A glutamate on one of its helices is the landmark of this site on the DUF4242 domain-containing protein, a negative charge set beside a patch of nonpolar side chains. The binder is a nanobody, and everything said here about its contacts and binding comes from computed structures, with nothing measured.

Target sequence: MPKYVIEREIPGAGNLTTEELKAISQKSCGVLNKLGPEIQWVESYVTDDKIYCVYVAPNKEMVMEHAKQGGFPANNISEVKRIIDPTTAE

Starting nanobody: EVQLVESGGGLVQPGGSLRLSCAASRFRVLLYYMYWVRQAPGKGLEWVSEISALAGETKYPDSVKGRFTISRDNAKNTLYLQMNSLRPEDTAVYYCAAISLLNDDRSIDSLEYRGQGTLVTVSS

A model of the two together, with the target as the first chain:
């Protein structure tokens, strides 16, 4: 099943507190429960003004539907073609 | 503990403009659906603009569409309403209001926070 990296422009994201990030996460999980098991949130990386999210989904349209229902920005959605790490150099 | 403080109201001629501000404290406007609502004398609350949590998508009723613009500044934690082409029927107390992104009920009856209001009078 394809993996996607979503870039979300959220100015000030790096200053969000634990409680505020919990609220965002609860909204995401609520939408995921409505969409069903074919879309899975893997993890997200919160930076100063962007959140980069990693999802597994059957297609880009389902990632966009999650963003629409949750009110999340989805400024760029990239399908992961390959994963590399230090073991790739071996 | 949460406070919403509106400012910028006043007396203006028909066809004029005003910009309202709403300073929020003890919560981030980014995480809330933020609203301007108004109450004309002897009337109930009327929704006049919305900006969504996170994505910042805006909505307006037909009565103000094209004349009013809601915006926010996340760094200043402030909500704005630019009101152009004002009419006497826009005379009201304007309130800044909020509903958490977790609340699926977006009705005027579900407002979680509302400020004290700022009076806008449109008169010759």
């Amino acid at each position: 099943m394809p993996k996607y990296v979503i870039e979300r422009e959220i100015p000030g994201a790096g200053n969000l507190t634990t409680e505020e990030l919990k609220a965002i996460s609860q909204k995401s999980c609520g939408v995921l429960n409505k969409l069903g098991p074919e879309i899975q949130w893997v993890e997200s990386y919160v930076t100063d003004d962007k959140i980069y999210c990693v999802y597994v989904a059957p297609n880009k349209e389902m990632v966009m539907e999650h963003a629409k229902q949750g009110g999340f920005p989805a400024n760029n959605i990239s399908e992961v073609k390959r994963i590399i790490d230090p073991t790739t150099a071996e | 503990e949460v406070q919403l403080v509106e400012s910028g109201g006043g007396l203006v001629q028909p066809g004029g403009s005003l910009r309202l501000s709403c300073a929020a404290s003890r919560f981030r406007v980014l995480l809330y659906y933020m609203y301007w609502v108004r109450q004309a004398p002897g009337k109930g609350l009327e929704w006049v603009s919305e900006i969504s949590a996170l994505a910042g998508e805006t909505k307006y009723p037909d009565s103000v569409k094209g004349r009013f613009t809601i915006s926010r500044d996340n760094a200043k934690n402030t909500l704005y309403l630019q009101m152009n082409s004002l009419r006497p029927e826009d005379t009201a107390v304007y309130y800044c209001a909020a509903i958490s992104l977790l609340n699926d009920d977006r009705s005027i009856d579900s407002l979680e926070y509302r400020g004290q209001g700022t009076l806008v009078t449109v008169s010759s």

Numbering is sequential along each chain and follows no antibody scheme. The glutamate is target E20, which faces the nanobody's CDR1 along with target I10, L16 and I24. CDR2 meets the target's G71 to P73 loop, and CDR3 lies by target A23, Q26, K27 and K34. Each variant makes one nanobody mutation in the incumbent, the best design so far.

L31S changes a CDR1 leucine that rests against target E20 and I24. The variant ranks about level with the start and is not kept. Serine only grazes target L16 and E20, and neighboring contacts shift. Binder R28 trades its bond to target N15 and its salt bridge for a backbone hydrogen bond to E20, binder A55 loses its bond to target G71, and binder L101 reaches target I24. These gains may offset the losses.

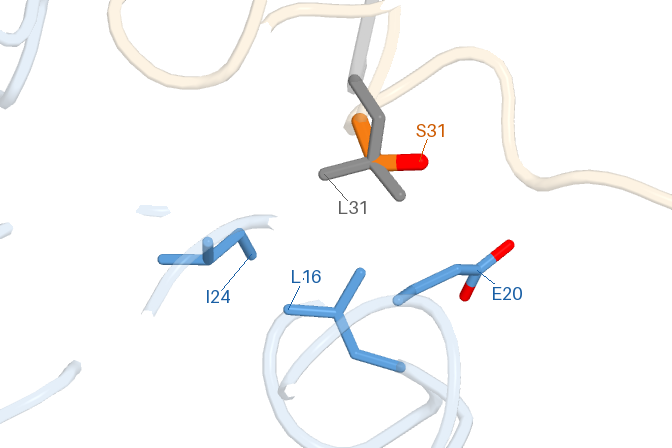
L31S beside target L16, E20 and I24, with the old side chain gray, the new one orange and target residues blue. These views use one predicted model apiece and draw its polar contacts as dashes; the text goes by what most predictions agree on, which may be fewer bonds.

L54Q puts an amide in place of the CDR2 leucine lying against target I24 and F72. It is predicted to bind more weakly, so leucine stays. No reliable bound arrangement emerges, but a polar group is plausibly a poor match for those nonpolar neighbors.

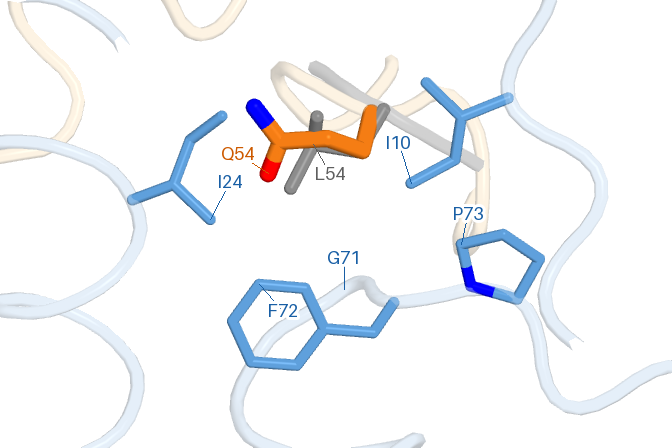
L54Q among target I10, I24, G71, F72 and P73.

Next door, A53T enlarges an alanine that just brushes target G71. The calculation has no real preference, and the incumbent stands. Threonine hydrogen bonds to the G71 backbone, binder L54 gains contacts with target I10 and G71, and binder L101 meets target A23, while binder L30 loses target I10. Added contacts need not mean a better predicted binder.

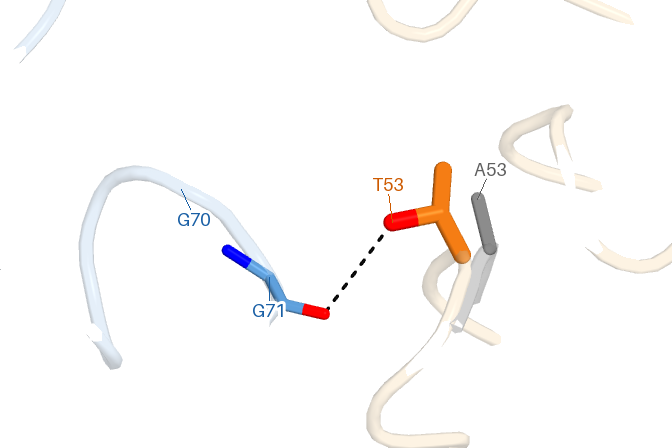
A53T next to target G70 and G71.

L54Y places an aromatic ring where leucine touches target I24 and F72. This variant ranks far worse and is dropped. Its placement on the target is too uncertain to read contacts from. Taken with the glutamine result, it suggests that this spot suits a nonpolar side chain of moderate size.

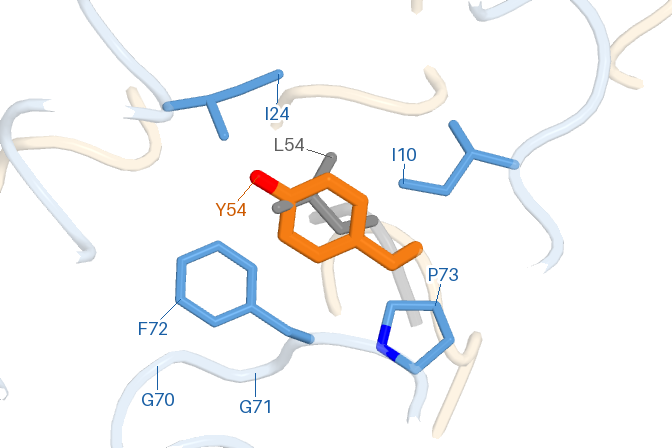
L54Y with target I10, I24 and the G70 to P73 stretch.

L31R brings a positive charge to the CDR1 position where leucine contacts target E20 and I24. The calculation strongly disfavors it, and leucine remains. Pairing with E20 looks possible on paper, but the model settles on no dependable complex. Arginine may be too long, or too costly to strip of water, beside target I24.

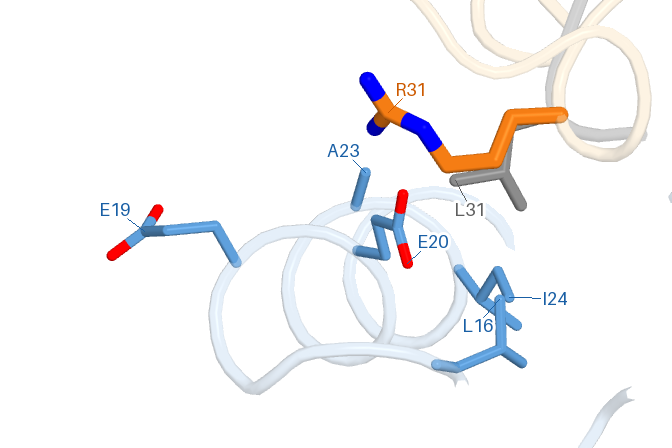
L31R near target L16, E19, E20, A23 and I24.

A55D alters a CDR2 alanine that touches target P73 and shares a backbone-to-backbone hydrogen bond with target G71. Predicted binding is essentially unchanged, so the mutation is not carried forward. Aspartate keeps both contacts and also leans on G71. A bond between backbones needs no particular side chain, which may explain the tolerance.

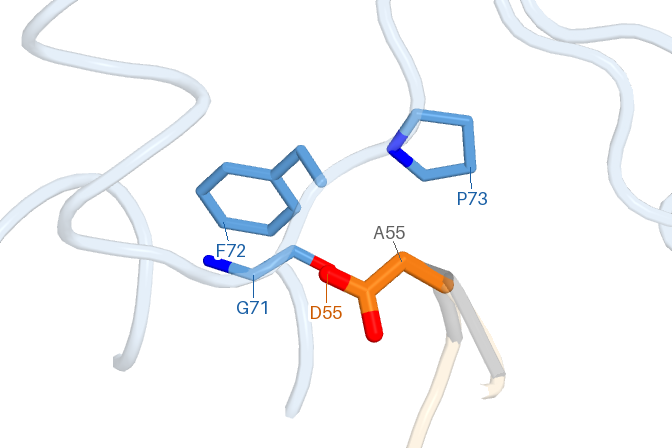
A55D alongside target G71, F72 and P73.

R28Y replaces a CDR1 arginine that forms a salt bridge with target E20, hydrogen bonds to the backbone of target N15, and lies against L16 and E20. The result is a poorer predicted binder, and it is set aside. There is no trustworthy pose to inspect, though losing the charge opposite E20 is a likely cause.

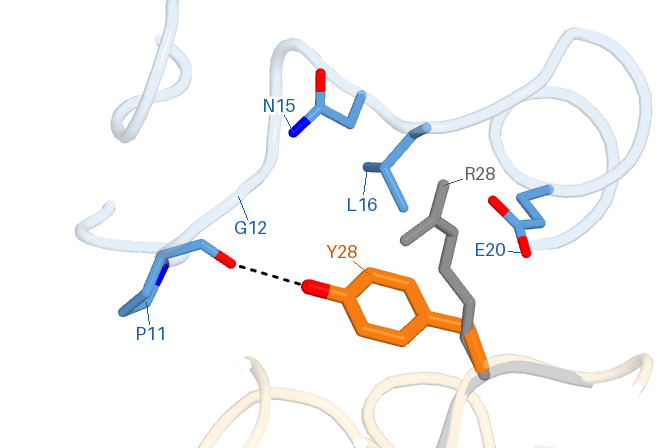
R28Y with target P11, G12, N15, L16 and E20.

In CDR3, R106K changes an arginine that sits close to another positive residue, target K27. The ranking hardly moves, and arginine is retained. Lysine leaves the same pair of like charges, so the variant says little about whether their repulsion matters.

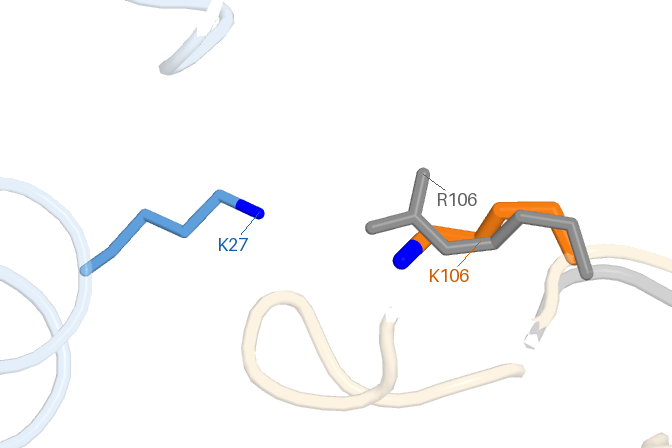
R106K near target K27.

L102M swaps a CDR3 leucine lying along target A23, Q26 and K27 for methionine. It is expected neither to help nor to hurt, and is not adopted. Methionine loses A23 but still covers Q26 and K27, apparently enough for a flexible nonpolar chain of similar size to stand in.

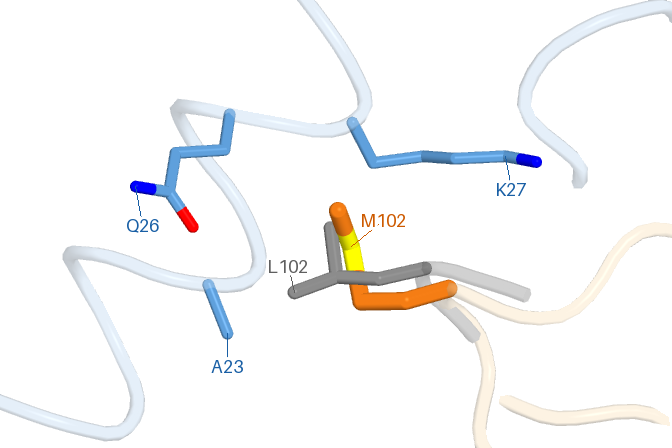
L102M against target A23, Q26 and K27.

R28K exchanges one positive residue for another where arginine contacts target L16, bonds to the N15 backbone and pairs with E20. This variant is predicted to bind more tightly and becomes the incumbent. Lysine keeps the hydrogen bond and the salt bridge but gives up L16, and binder D104 loses its salt bridge to target K34. The contacts do not explain the gain, though the smaller charged tip may fit more easily between N15 and E20.

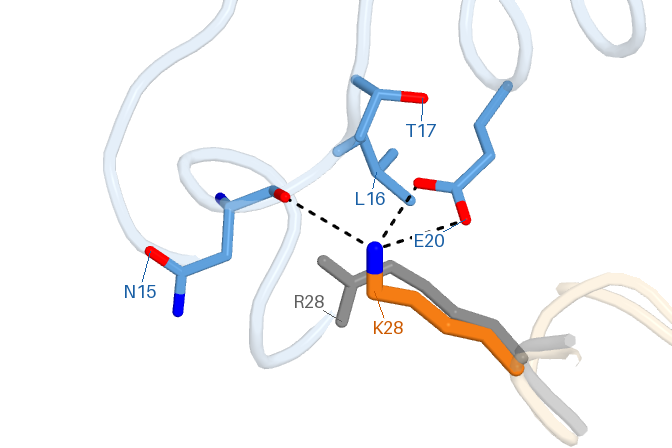
R28K beside target N15, L16, T17 and E20.

On that background, L101V shortens a CDR3 leucine resting on target K27. It ranks worse, so leucine is kept. Valine scarcely reaches K27, which suggests that the longer side chain is needed to span the gap to the helix.

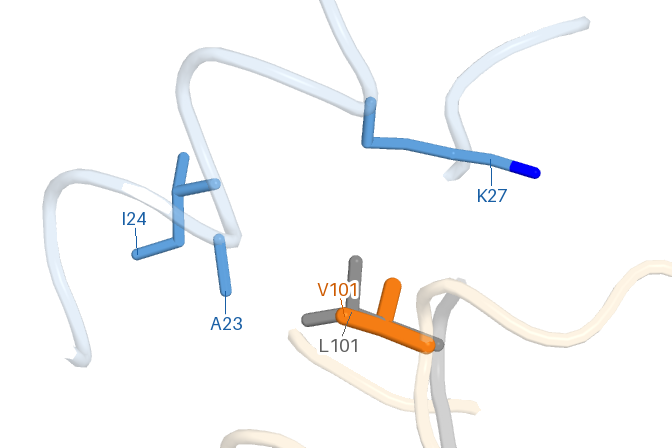
L101V facing target A23, I24 and K27.

K28L puts a nonpolar residue in place of the lysine that engages the target's N15 backbone and E20. Binding is predicted to be much weaker, and the mutation is discarded. Leucine still touches E20 but makes neither the salt bridge nor the hydrogen bond. Simple contact appears to be no substitute for those polar interactions.

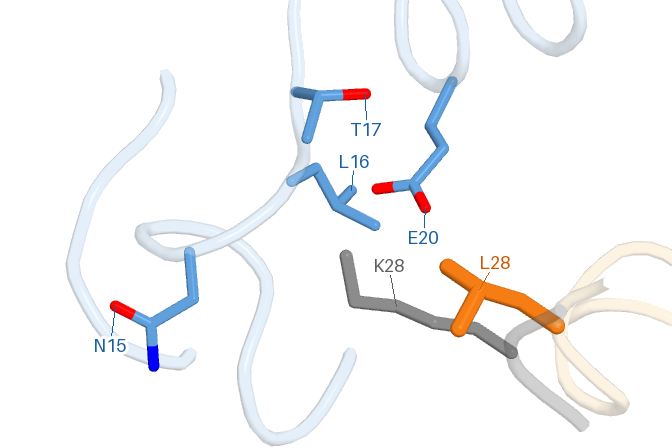
K28L with target N15, L16, T17 and E20.

E112D trims a CDR3 glutamate that has no consistent contact with the target. It ranks about the same, leaving the incumbent in place. Aspartate makes no lasting contact either, so the interface probably sees little difference.

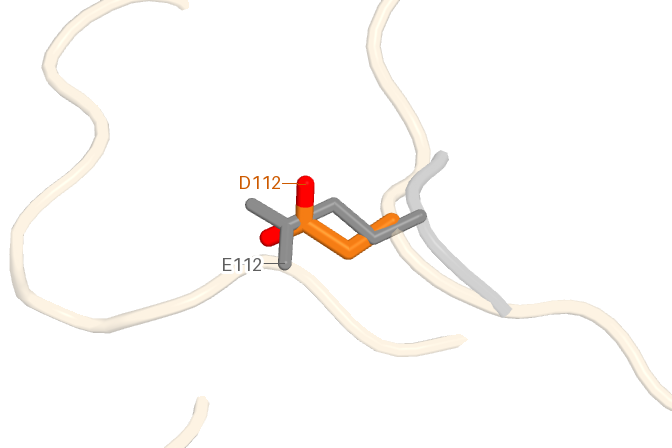
E112D, with no target residue close enough to be drawn.

L31I moves the branch point of the CDR1 leucine, which in the incumbent touches target L16, E20 and I24. The calculation favors it, and it joins K28 in the new incumbent. Isoleucine holds E20 and I24 without L16, while binder L101 gains target I24 and binder D104 regains its salt bridge to target K34. Since serine is tolerated here and arginine is not, the benefit may come from a compact shape that lets the neighboring loops settle, more than from nonpolar area alone.

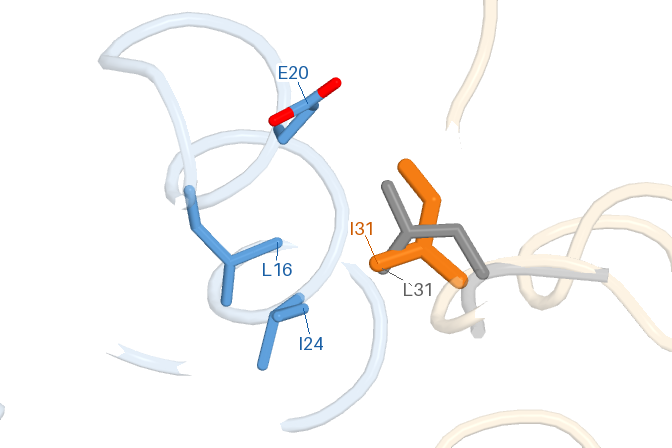
L31I against target L16, E20 and I24.

L30A cuts back the adjacent CDR1 leucine, now nestled against target I10 and L16. This is expected to hurt badly and is not kept. Alanine has no stable contact with the target, so the likely cost is leaving that nonpolar patch uncovered.

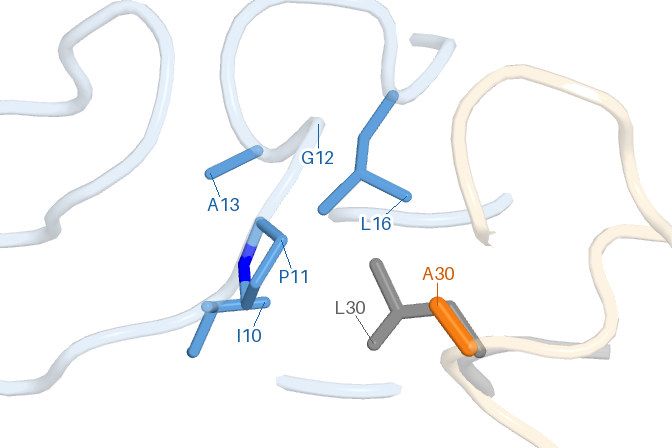
L30A by target I10, P11, G12, A13 and L16.

K28S offers a small hydroxyl side chain where lysine bonds to the target's N15 backbone and pairs with E20. The variant ranks worse, and lysine stays. Both interactions disappear, leaving a backbone hydrogen bond to E20. With tyrosine and leucine also disfavored, the simplest reading is that this position needs a positive charge with enough reach.

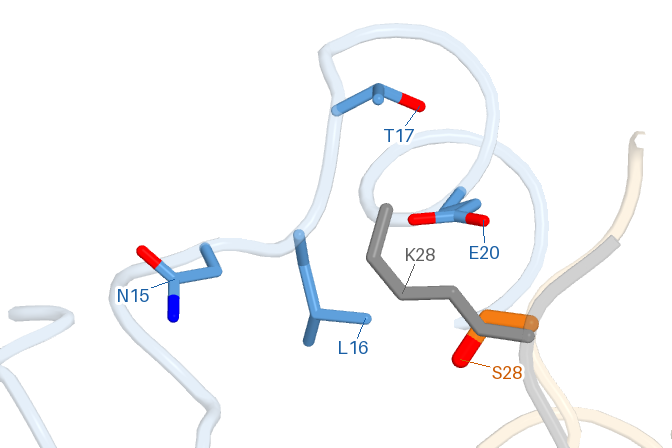
K28S near target N15, L16, T17 and E20.

L102S puts a small polar residue in place of the CDR3 leucine covering target A23, Q26 and K27. It makes a poorer predicted binder and is passed over. Serine keeps no steady hold on the helix. Given that methionine is tolerated, nonpolar bulk seems to count for more here than exact shape.

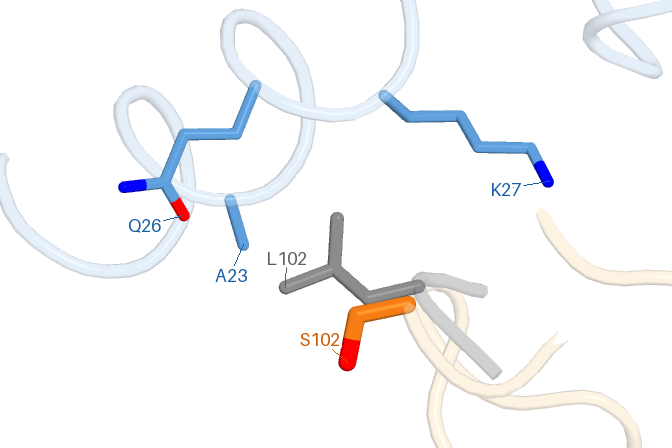
L102S opposite target A23, Q26 and K27.

A55F adds a phenyl ring to the CDR2 alanine, whose contact in the current incumbent is target P73. The variant is heavily disfavored by the calculation, so alanine remains. Phenylalanine also touches P73, and the contacts alone do not account for the drop. The ring may be too bulky for CDR2 to sit well against the target loop.

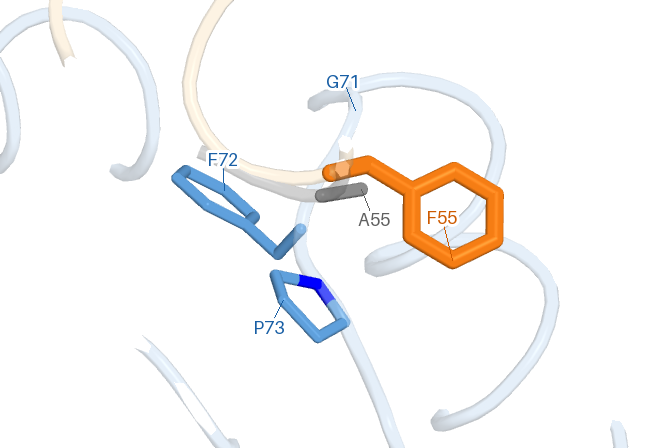
A55F beside target G71, F72 and P73.

A55N gives the same alanine, resting on target P73, an amide side chain. Predicted binding stays about where it is, and the incumbent is unchanged. Asparagine lies against target G71 and P73 and hydrogen bonds to the G71 backbone through both its own backbone and its side chain. As with aspartate, a modest polar residue fits, but its bonds may only repay those it gives up with water.

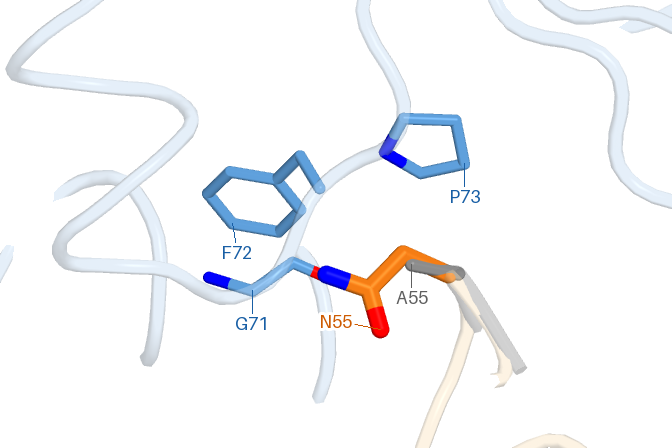
A55N with target G71, F72 and P73.

The best design overall carries R28K and L31I. It ranks far better than the start, with moderate confidence in its predicted interface, which also includes a hydrogen bond from binder framework residue N74 to the backbone of target P11.

Final nanobody: EVQLVESGGGLVQPGGSLRLSCAASRFKVLIYYMYWVRQAPGKGLEWVSEISALAGETKYPDSVKGRFTISRDNAKNTLYLQMNSLRPEDTAVYYCAAISLLNDDRSIDSLEYRGQGTLVTVSS

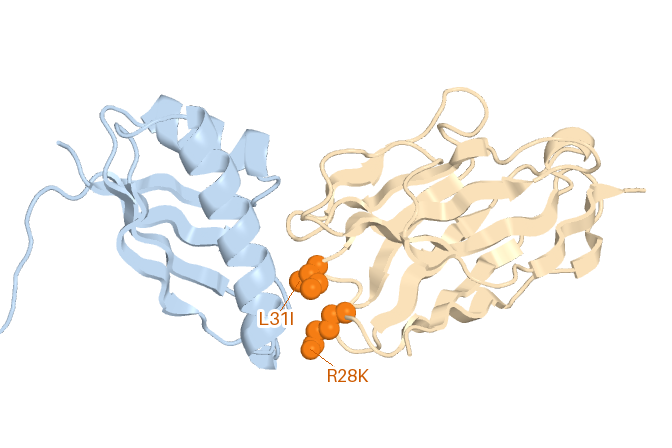
The whole final complex, with the target pale blue, the binder pale orange and the side chains changed by R28K and L31I as orange spheres.

For this target, the predictions favor a well-placed positive charge next to aliphatic side chains of the right size. Binder position 28 supplies the charge, reaching target E20 and the N15 backbone, with lysine preferred to arginine. Leucine at 30 covers target I10 and L16, isoleucine is the best residue tried at 31 against target E20 and I24, and leucine at 54 fits target I24 and F72. In CDR3, position 101 favors leucine's reach toward target K27, and 102 accepts leucine or methionine along the helix. Binder D104 pairs with target K27 and K34 in the model, although no variant tests its contribution.

The calculations argue against removing the binder's charge at 28, shortening the leucines at 30, 101 or 102, placing arginine at 31, or putting glutamine or tyrosine at 54. Position 55 is best kept fairly small: alanine, aspartate and asparagine fare alike beside the target loop, whereas phenylalanine is predicted to weaken binding sharply.